# Side-chain swaps in a minibinder against a CheY-like domain

The target was a CheY chemotaxis protein or CheY-like receiver domain from Flavobacteriaceae.

Target sequence: MTETTICIIDDDKIYQSLTKKMLLRFHENSNILQFMNGKEALEYFRSKIYQNEHLPRIVLLDINMPVMDGWEFLGKLEELETDFKSIKIHIVSSSIAIADMEKAKGNHNIASYITKPIRLDIIKNLFS

Starting binder: MKKYLRFTEEEEKALKRLLKGSLKTGKISKRTIQIYEQLKNFYDSLSKELKELVEKFSKLIKKQ

A model of the two together, with the target as the first chain:
Amino acid sequence: MTETTICIIDDDKIYQSLTKKMLLRFHENSNILQFMNGKEALEYFRSKIYQNEHLPRIVLLDINMPVMDGWEFLGKLEELETDFKSIKIHIVSSSIAIADMEKAKGNHNIASYITKPIRLDIIKNLFS
Amino acid sequence: MKKYLRFTEEEEKALKRLLKGSLKTGKISKRTIQIYEQLKNFYDSLSKELKELVEKFSKLIKKQ
Repeated sequence: MTETTICIIDDDKIYQSLTKKMLLRFHENSNILQFMNGKEALEYFRSKIYQNEHLPRIVLLDINMPVMDGWEFLGKLEELETDFKSIKIHIVSSSIAIADMEKAKGNHNIASYITKPIRLDIIKNLFS
Repeated sequence: MKKYLRFTEEEEKALKRLLKGSLKTGKISKRTIQIYEQLKNFYDSLSKELKELVEKFSKLIKKQ
């Protein structure tokens, strides 16, 4: 049985901590990976793809981050792996901008757009 | 006690600082509201001081 990896990509340290606790409350055997920007996350994914190793099953991706934002990360990840059907990417953002929501709606690799704060029921049902 | 319910000393300090800041100024950022809403999911696990701050913050929001 392969342990499930959930990746949180967000520059907010407090949000990172609380979200990890929420995830472990309902998915206590999950491996939680955390990155503070898109560049660090991309380096991880690039390495895993190059080595043909398992990728995270779920990615909770913030948009607004320093160094490399969430849209940049997603675009570069799509350049590395054109078909990542095994990865559920959820945008989790404070942004209610129509442009961001429309951009997510038009991207087949994005499972959902979740406005912060992420509700407990969404966390509970991540693997449904 | 399950490990995911415990808050580290650094987490406790950061949360207290955030909530006390809003209570002192009366100014509530979107970020602080977001954190407060997520923090309520752990209310029973909070220290006495954090529970008190959360309750005070809840009253401040209701006045807005």

Every structure and binding effect here came from prediction, so these are presumably reasonable guesses rather than measurements.

## Glu11 to Arg, Ala14 to Met

The starting binder served as the parent, meaning the best design so far. This mutant put arginine in place of Glu11 and methionine in place of Ala14, both in helix 1. Glu11 had hydrogen-bonded to target Ser17 and formed a salt bridge with target Lys21, while Ala14 touched target Ile14.

The pair was expected to hurt badly, and no reliable bound structure emerged. A positive charge facing Lys21 was a plausible cause, as was crowding by methionine.

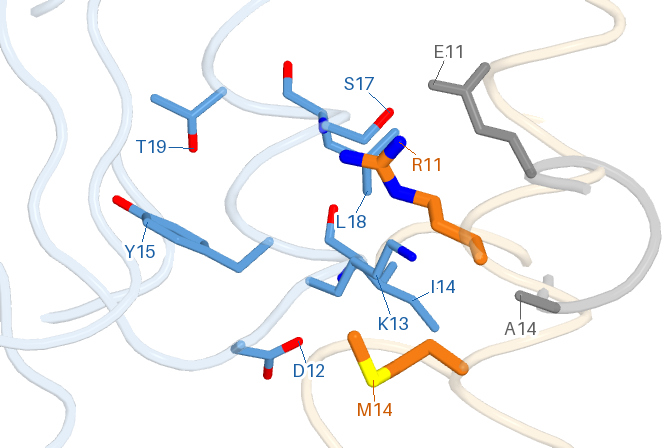
Arg11 and Met14 laid onto the parent's pose near target Ile14 and Ser17, with old side chains gray, new ones orange and target residues blue. Each close-up shows one of several predicted models, with close polar atoms joined by dashes; the text counts only contacts that most of the models share.

## Glu11 to Ser, Asn41 to His

Serine went in place of Glu11, the partner of target Lys21, and histidine in place of Asn41 in helix 2. Asn41 had touched target Leu120 and shared a backbone hydrogen bond with target Arg25.

The prediction was a large loss, with the binder's placement uncertain. Serine, short and neutral, could not replace the salt bridge, though histidine might also have contributed.

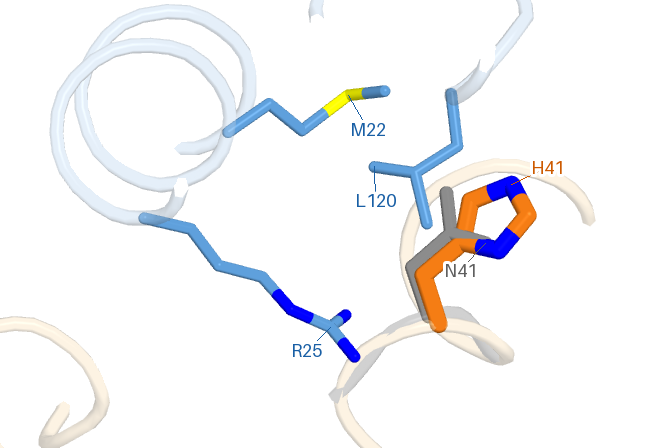
His41 in place of asparagine, beside target Met22, Arg25 and Leu120.

## Phe7 to Tyr, Glu11 to Leu, Gln34 to Asn

This mutant had tyrosine in place of Phe7, leucine in place of Glu11 and asparagine in place of Gln34. On the target, Phe7 had rested against Leu18 and Lys21, Glu11 against Ser17 and Lys21, and Gln34 against Lys116 and Pro117.

These swaps were expected to hurt severely. Without a dependable pose, the missing acid at position 11 was only a suspect.

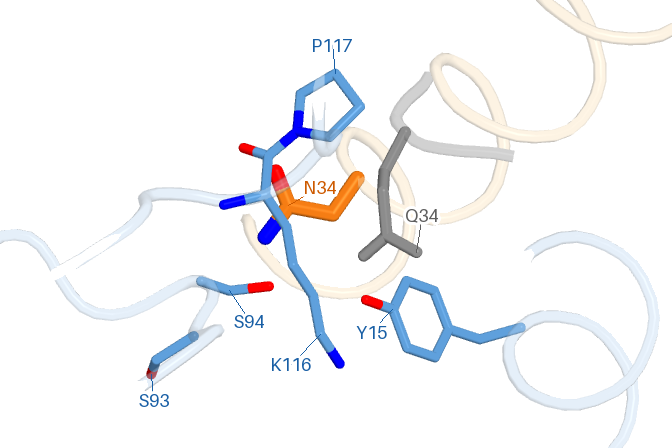
Asn34 laid onto the parent's pose near target Ser94, Lys116 and Pro117.

## Tyr4 to Asp, Phe7 to Trp

The N-terminal loop received aspartate in place of Tyr4, which lay against target Leu24 and Arg25, and tryptophan in place of Phe7, which covered target Leu18 and Lys21.

Predicted binding hardly moved, and the parent stayed. Asp4 found no lasting partner, Trp7 kept both contacts, and binder Lys30 gained a hydrogen bond to target Ser94's backbone. Position 7 apparently had room for a larger ring.

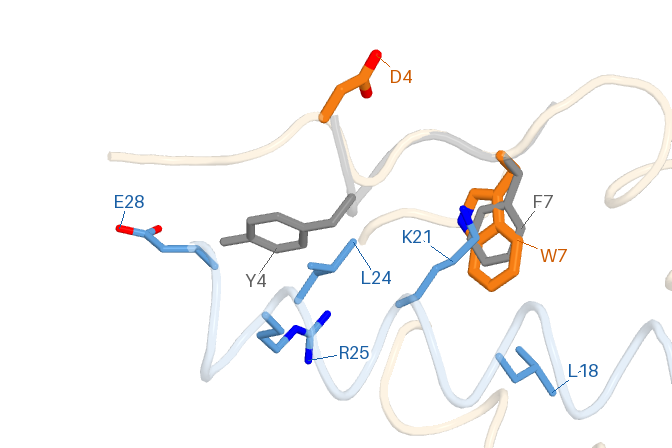
Trp7 and Asp4 with target Leu18, Lys21, Leu24 and Arg25.

## Arg6 to Tyr, Glu11 to Gln, Phe42 to Asp

Here tyrosine stood in place of Arg6, glutamine in place of Glu11 and aspartate in place of Phe42. All three originals had contacted target Lys21, Arg6 through a backbone hydrogen bond. Phe42 also covered target Leu18 and Met22.

The combination was expected to hurt greatly and gave no trustworthy complex. It removed a salt bridge and put a charge where a ring had met a greasy patch, either of which could have been costly.

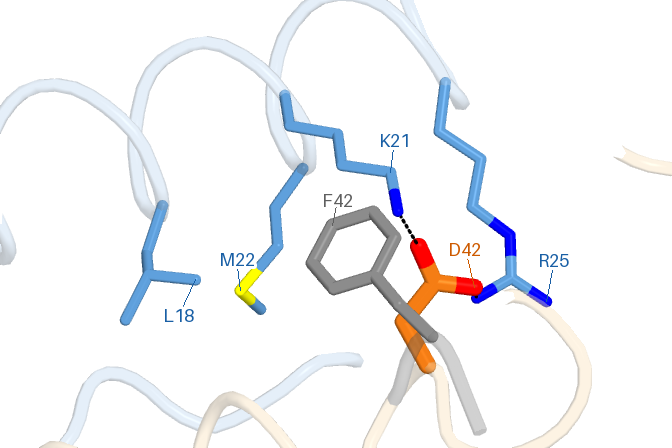
Asp42 in place of phenylalanine, by target Leu18, Lys21 and Met22.

## Gln34 to Leu, Gln38 to Ser, Leu39 to Met

Helix 2 took leucine in place of Gln34, serine in place of Gln38 and methionine in place of Leu39. On the target, Gln34 had touched Lys116 and Pro117, Gln38 had met Tyr15, Met22 and Pro117, and Leu39 had grazed Leu18.

No real change was expected, so none was kept. Leu34 and Met39 matched their predecessors' contacts, while Ser38 reached only target Leu18. New contacts elsewhere, including a hydrogen bond from binder Tyr4 to target Glu28, perhaps compensated.

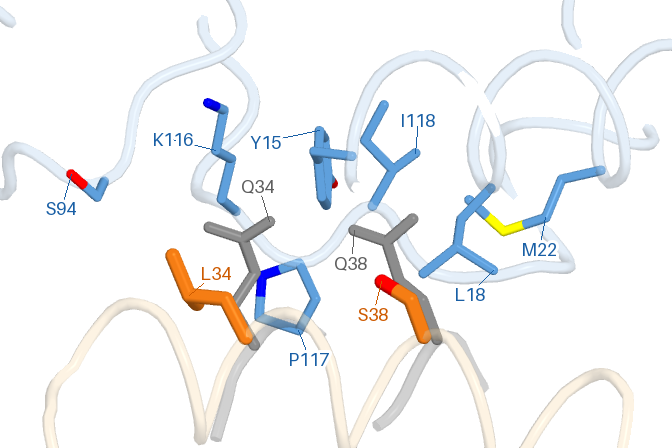
Ser38 and Leu34 near target Leu18, Lys116 and Pro117.

## Gln34 to Glu, Gln38 to Met, Asp44 to Glu

The swaps were glutamate in place of Gln34, methionine in place of Gln38 and glutamate in place of Asp44. Both glutamines had bordered target Pro117, whereas Asp44 had no stable contact.

Together they were expected to help, and this mutant became the parent. Met38 nestled among target Tyr15, Leu18, Thr19 and Pro117, a largely nonpolar hollow that plausibly suited its flexible, greasy chain. Glu34 and binder Lys30 both gained hydrogen bonds to target Ser94, and Glu44 stayed out of contact. No swap could be credited alone.

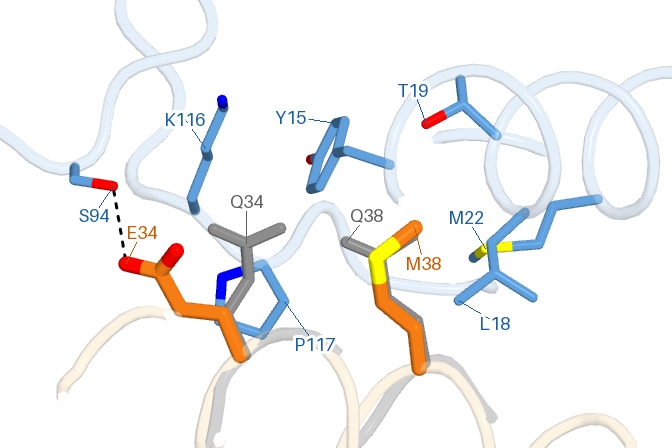
Met38 and Glu34 with target Tyr15, Leu18, Thr19, Ser94 and Pro117.

## Tyr4 to His, Leu5 to Glu

Histidine went in place of Tyr4, the neighbor of target Leu24 and Arg25, and glutamate in place of Leu5, which had no consistent partner.

Predicted binding improved, making this the new parent. Glu5 formed a salt bridge with target Arg25, and His4 kept Leu24 while adding a backbone hydrogen bond with target Lys21. Binder Phe42 now reached Arg25 too. Better anchoring of the loop to this basic patch was a likely explanation.

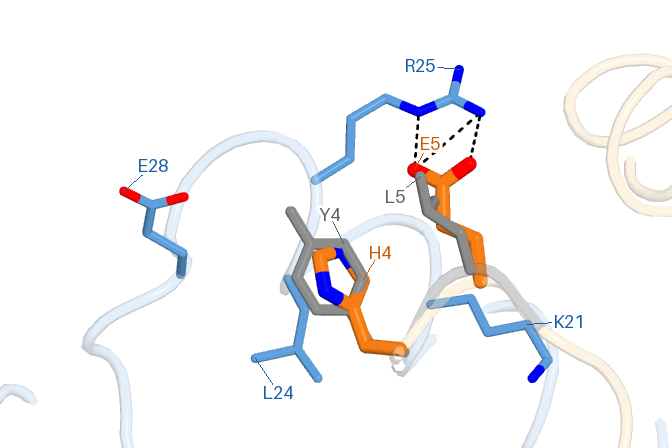
His4 and Glu5 beside target Lys21, Leu24 and Arg25.

## Glu5 to Lys, Phe42 to Glu

This mutant carried lysine in place of Glu5, the partner of target Arg25, and glutamate in place of Phe42, which spanned target Leu18, Lys21, Met22 and Arg25.

The swaps were expected to hurt a great deal. Lys5 lost the salt bridge and made a backbone hydrogen bond with Lys21. Glu42 paired with Arg25 and still touched Met22, but let go of Leu18 and Lys21. The relocated bridge seemingly could not make up for the lost ring.

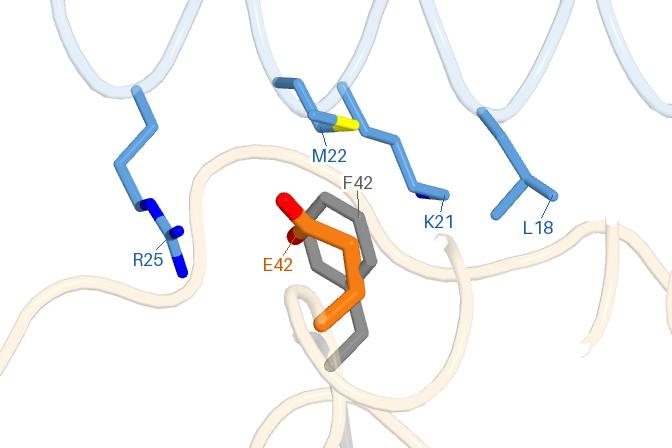
Glu42 in place of phenylalanine, near target Leu18, Met22 and Arg25.

## Phe7 to Ile, Lys30 to Met, Glu37 to Phe

Isoleucine went in place of Phe7, methionine in place of Lys30 and phenylalanine in place of Glu37. Their target partners had been Leu18 and Lys21, Ser94, and Pro117, respectively.

The forecast was weaker binding. Ile7 no longer reached Leu18, Met30 lacked the amine to hydrogen-bond with Ser94, and Phe37 only brushed Pro117. Each swap thinned a contact, so the cost may have been shared.

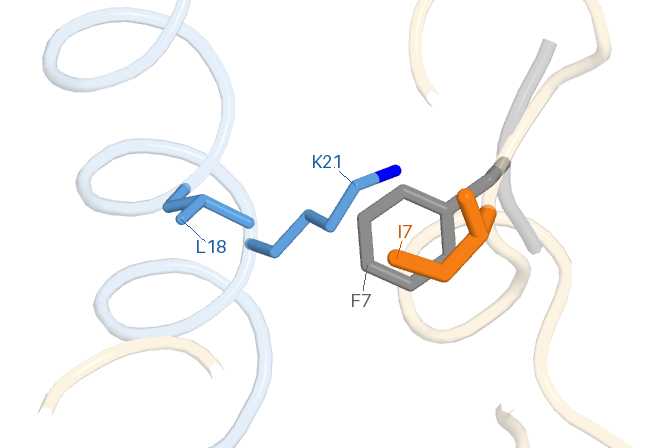
Ile7 in place of phenylalanine, with target Leu18 and Lys21.

## Leu18 to Thr, Asn41 to Met

The binder took threonine in place of its own Leu18, which skimmed target Ile14, and methionine in place of Asn41, beside target Arg25 and Leu120.

This was expected to hurt. Thr18 remained marginal, and Met41 kept both partners and added target Met22. However, binder His4 lost its hydrogen bond and Met38 lost target Thr19. The local contacts offered no clear explanation.

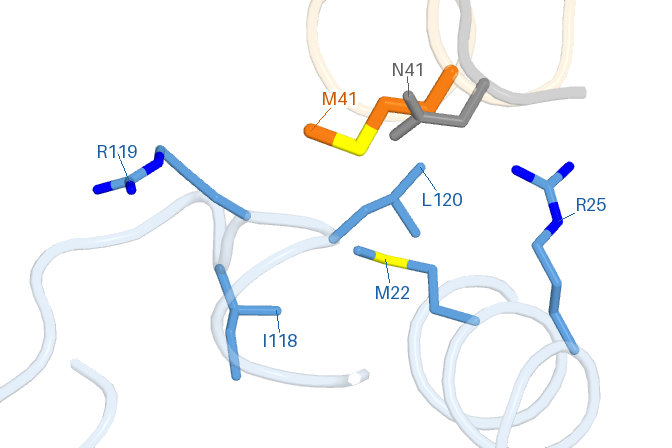
Met41 in place of asparagine, by target Met22, Arg25 and Leu120.

## Lys30 to Thr, Met38 to Leu, Asn41 to Glu

Here threonine was in place of Lys30, leucine in place of Met38 and glutamate in place of Asn41. On the target, Lys30 had bonded to Ser94, Met38 had filled the Tyr15 hollow, by now also touching Met22, and Asn41 had met Arg25 and Leu120.

Modelled binding fell. Thr30 lost the hydrogen bond, probably being too short, and Leu38 traded target Thr19 for Ile118. Glu41 kept its backbone bond but left Leu120, without forming a salt bridge.

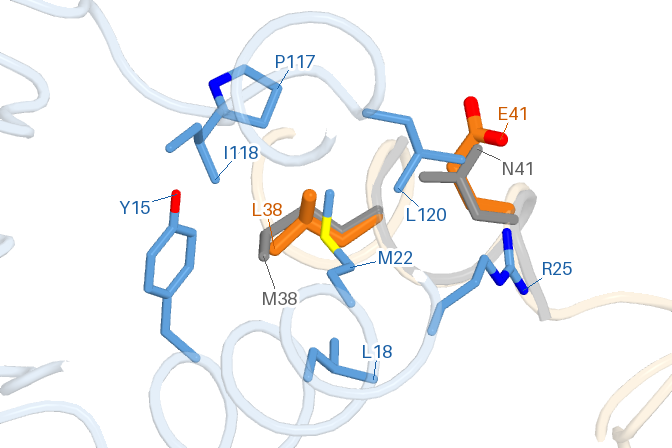
Leu38 and Glu41 near target Tyr15, Arg25, Ile118 and Leu120.

## Glu34 to Gln, Leu53 to Ile

Glutamine returned in place of Glu34, which contacted target Ser94, Lys116 and Pro117. Isoleucine went in place of Leu53, a helix 3 residue off the interface.

The pair was expected to make little difference and was not kept. Gln34 preserved all three contacts, including the Ser94 hydrogen bond, suggesting that the charge was dispensable.

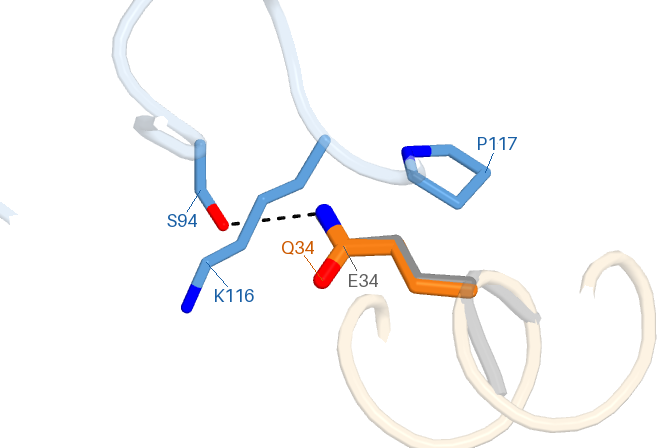
Gln34 in place of glutamate, with target Ser94, Lys116 and Pro117.

## Arg6 to Gln, Glu11 to Leu, Met38 to Phe

This mutant had glutamine in place of Arg6, leucine in place of Glu11 and phenylalanine in place of Met38. The first two had bonded with target Lys21, and Met38 had occupied the hollow.

They were expected to hurt. Gln6 kept the backbone bond, and Phe38 gave up target Pro117 while reaching Ile118 and Ile123. Leu11 touched target Ile14 and Ser17 but made neither of glutamate's polar bonds, a loss the extra packing apparently did not repay.

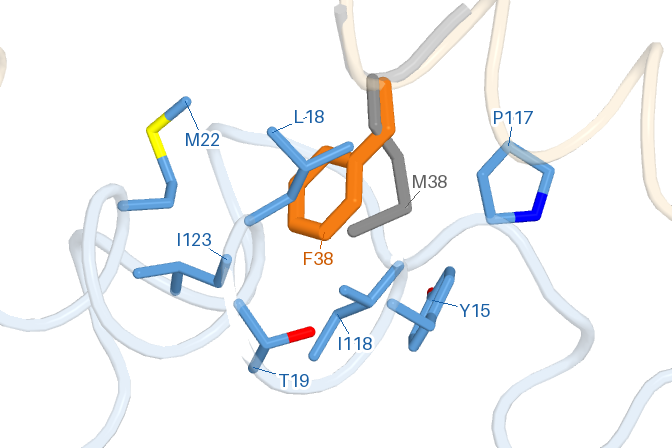
Phe38 in place of methionine, among target Tyr15, Leu18, Ile118 and Ile123.

## Glu5 to Thr, Glu11 to Arg, Met38 to Tyr

Threonine went in place of Glu5, arginine in place of Glu11 and tyrosine in place of Met38. The glutamates had paired with target Arg25 and Lys21, and Met38 had sat against target Tyr15.

A steep drop was predicted, with no credible binding mode. Removing both salt bridges was a likely cause, and the hollow may have accommodated tyrosine's hydroxyl poorly.

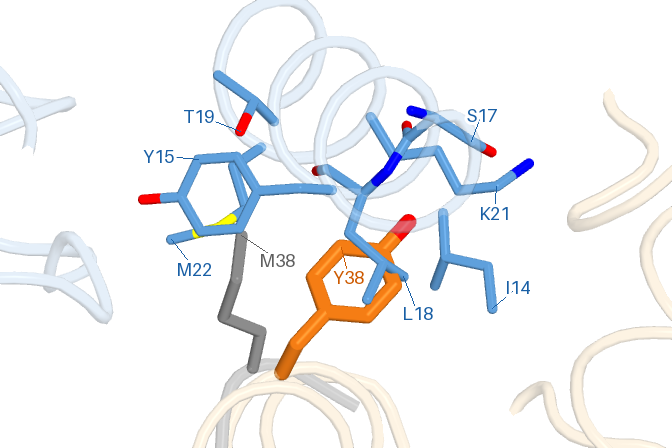
Tyr38 laid onto the parent's pose near target Tyr15, Leu18 and Met22.

## Glu11 to Lys, Ala14 to Gln

Helix 1 received lysine in place of Glu11, the partner of target Ser17 and Lys21, and glutamine in place of Ala14, next to target Ile14.

This mutant was expected to bind less well. Lys11 still hydrogen-bonded to Ser17, and Gln14 still touched Ile14. The salt bridge was gone, which pointed to the charge as glutamate's main contribution.

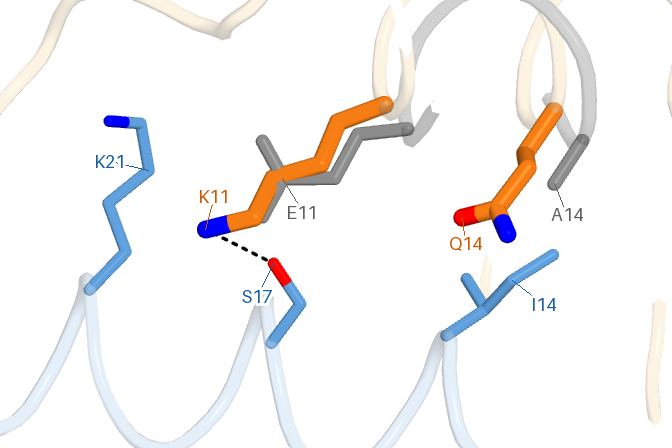
Lys11 and Gln14 with target Ile14, Ser17 and Lys21.

## Glu34 to Gln, Asn41 to His

The swaps were glutamine in place of Glu34, by target Ser94, Lys116 and Pro117, and histidine in place of Asn41, by target Arg25 and Leu120.

The expected effect was neutral, so the parent stood. Both newcomers retained the old contacts. Histidine's tolerance here suggested that Ser11 had caused the earlier Ser11/His41 loss, although the parents differed.

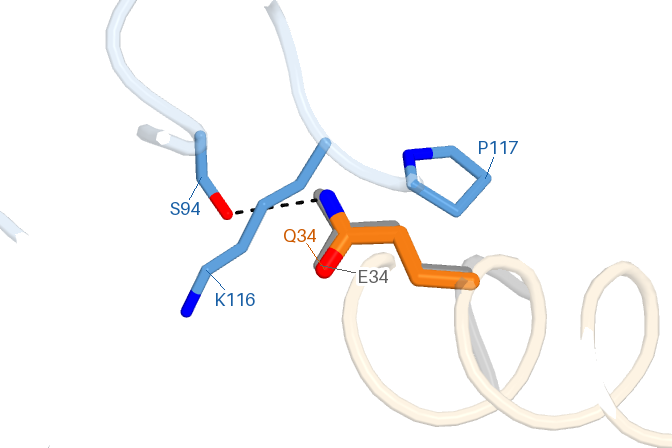
Gln34 in place of glutamate, beside target Ser94, Lys116 and Pro117.

## What the target wants

The best design carried His4, Glu5, Glu34, Met38 and Glu44, and was predicted to bind far better than the start, with a confidently modelled interface.

Final binder: MKKHERFTEEEEKALKRLLKGSLKTGKISKRTIEIYEMLKNFYESLSKELKELVEKFSKLIKKQ

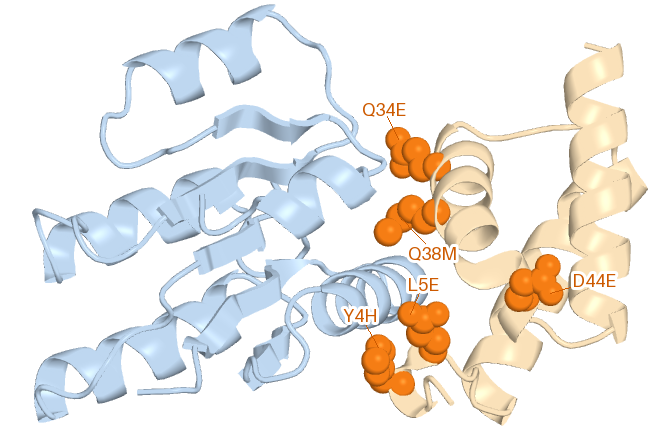
The final complex, with the target pale blue, the binder pale orange and side chains changed from the start as orange spheres.

The predictions favored a nonpolar center: methionine at binder position 38 in the target's Tyr15 hollow, phenylalanine at 42 over Leu18 and Met22, and an aromatic ring at 7 over Leu18 and Lys21.

Around it, they favored glutamates at 11 and 5, facing target Lys21 and Arg25, and lysine at 30, reaching target Ser94. Binder Arg31, never varied, paired with target Asp12. Position 34 accepted glutamate or glutamine, and 41 asparagine or histidine.

The clearest thing to avoid was replacing Glu11, since every mutant lacking it was predicted to bind worse. Acids at 42 and swaps that removed Lys30's amine also fared poorly, though all of these came with other changes.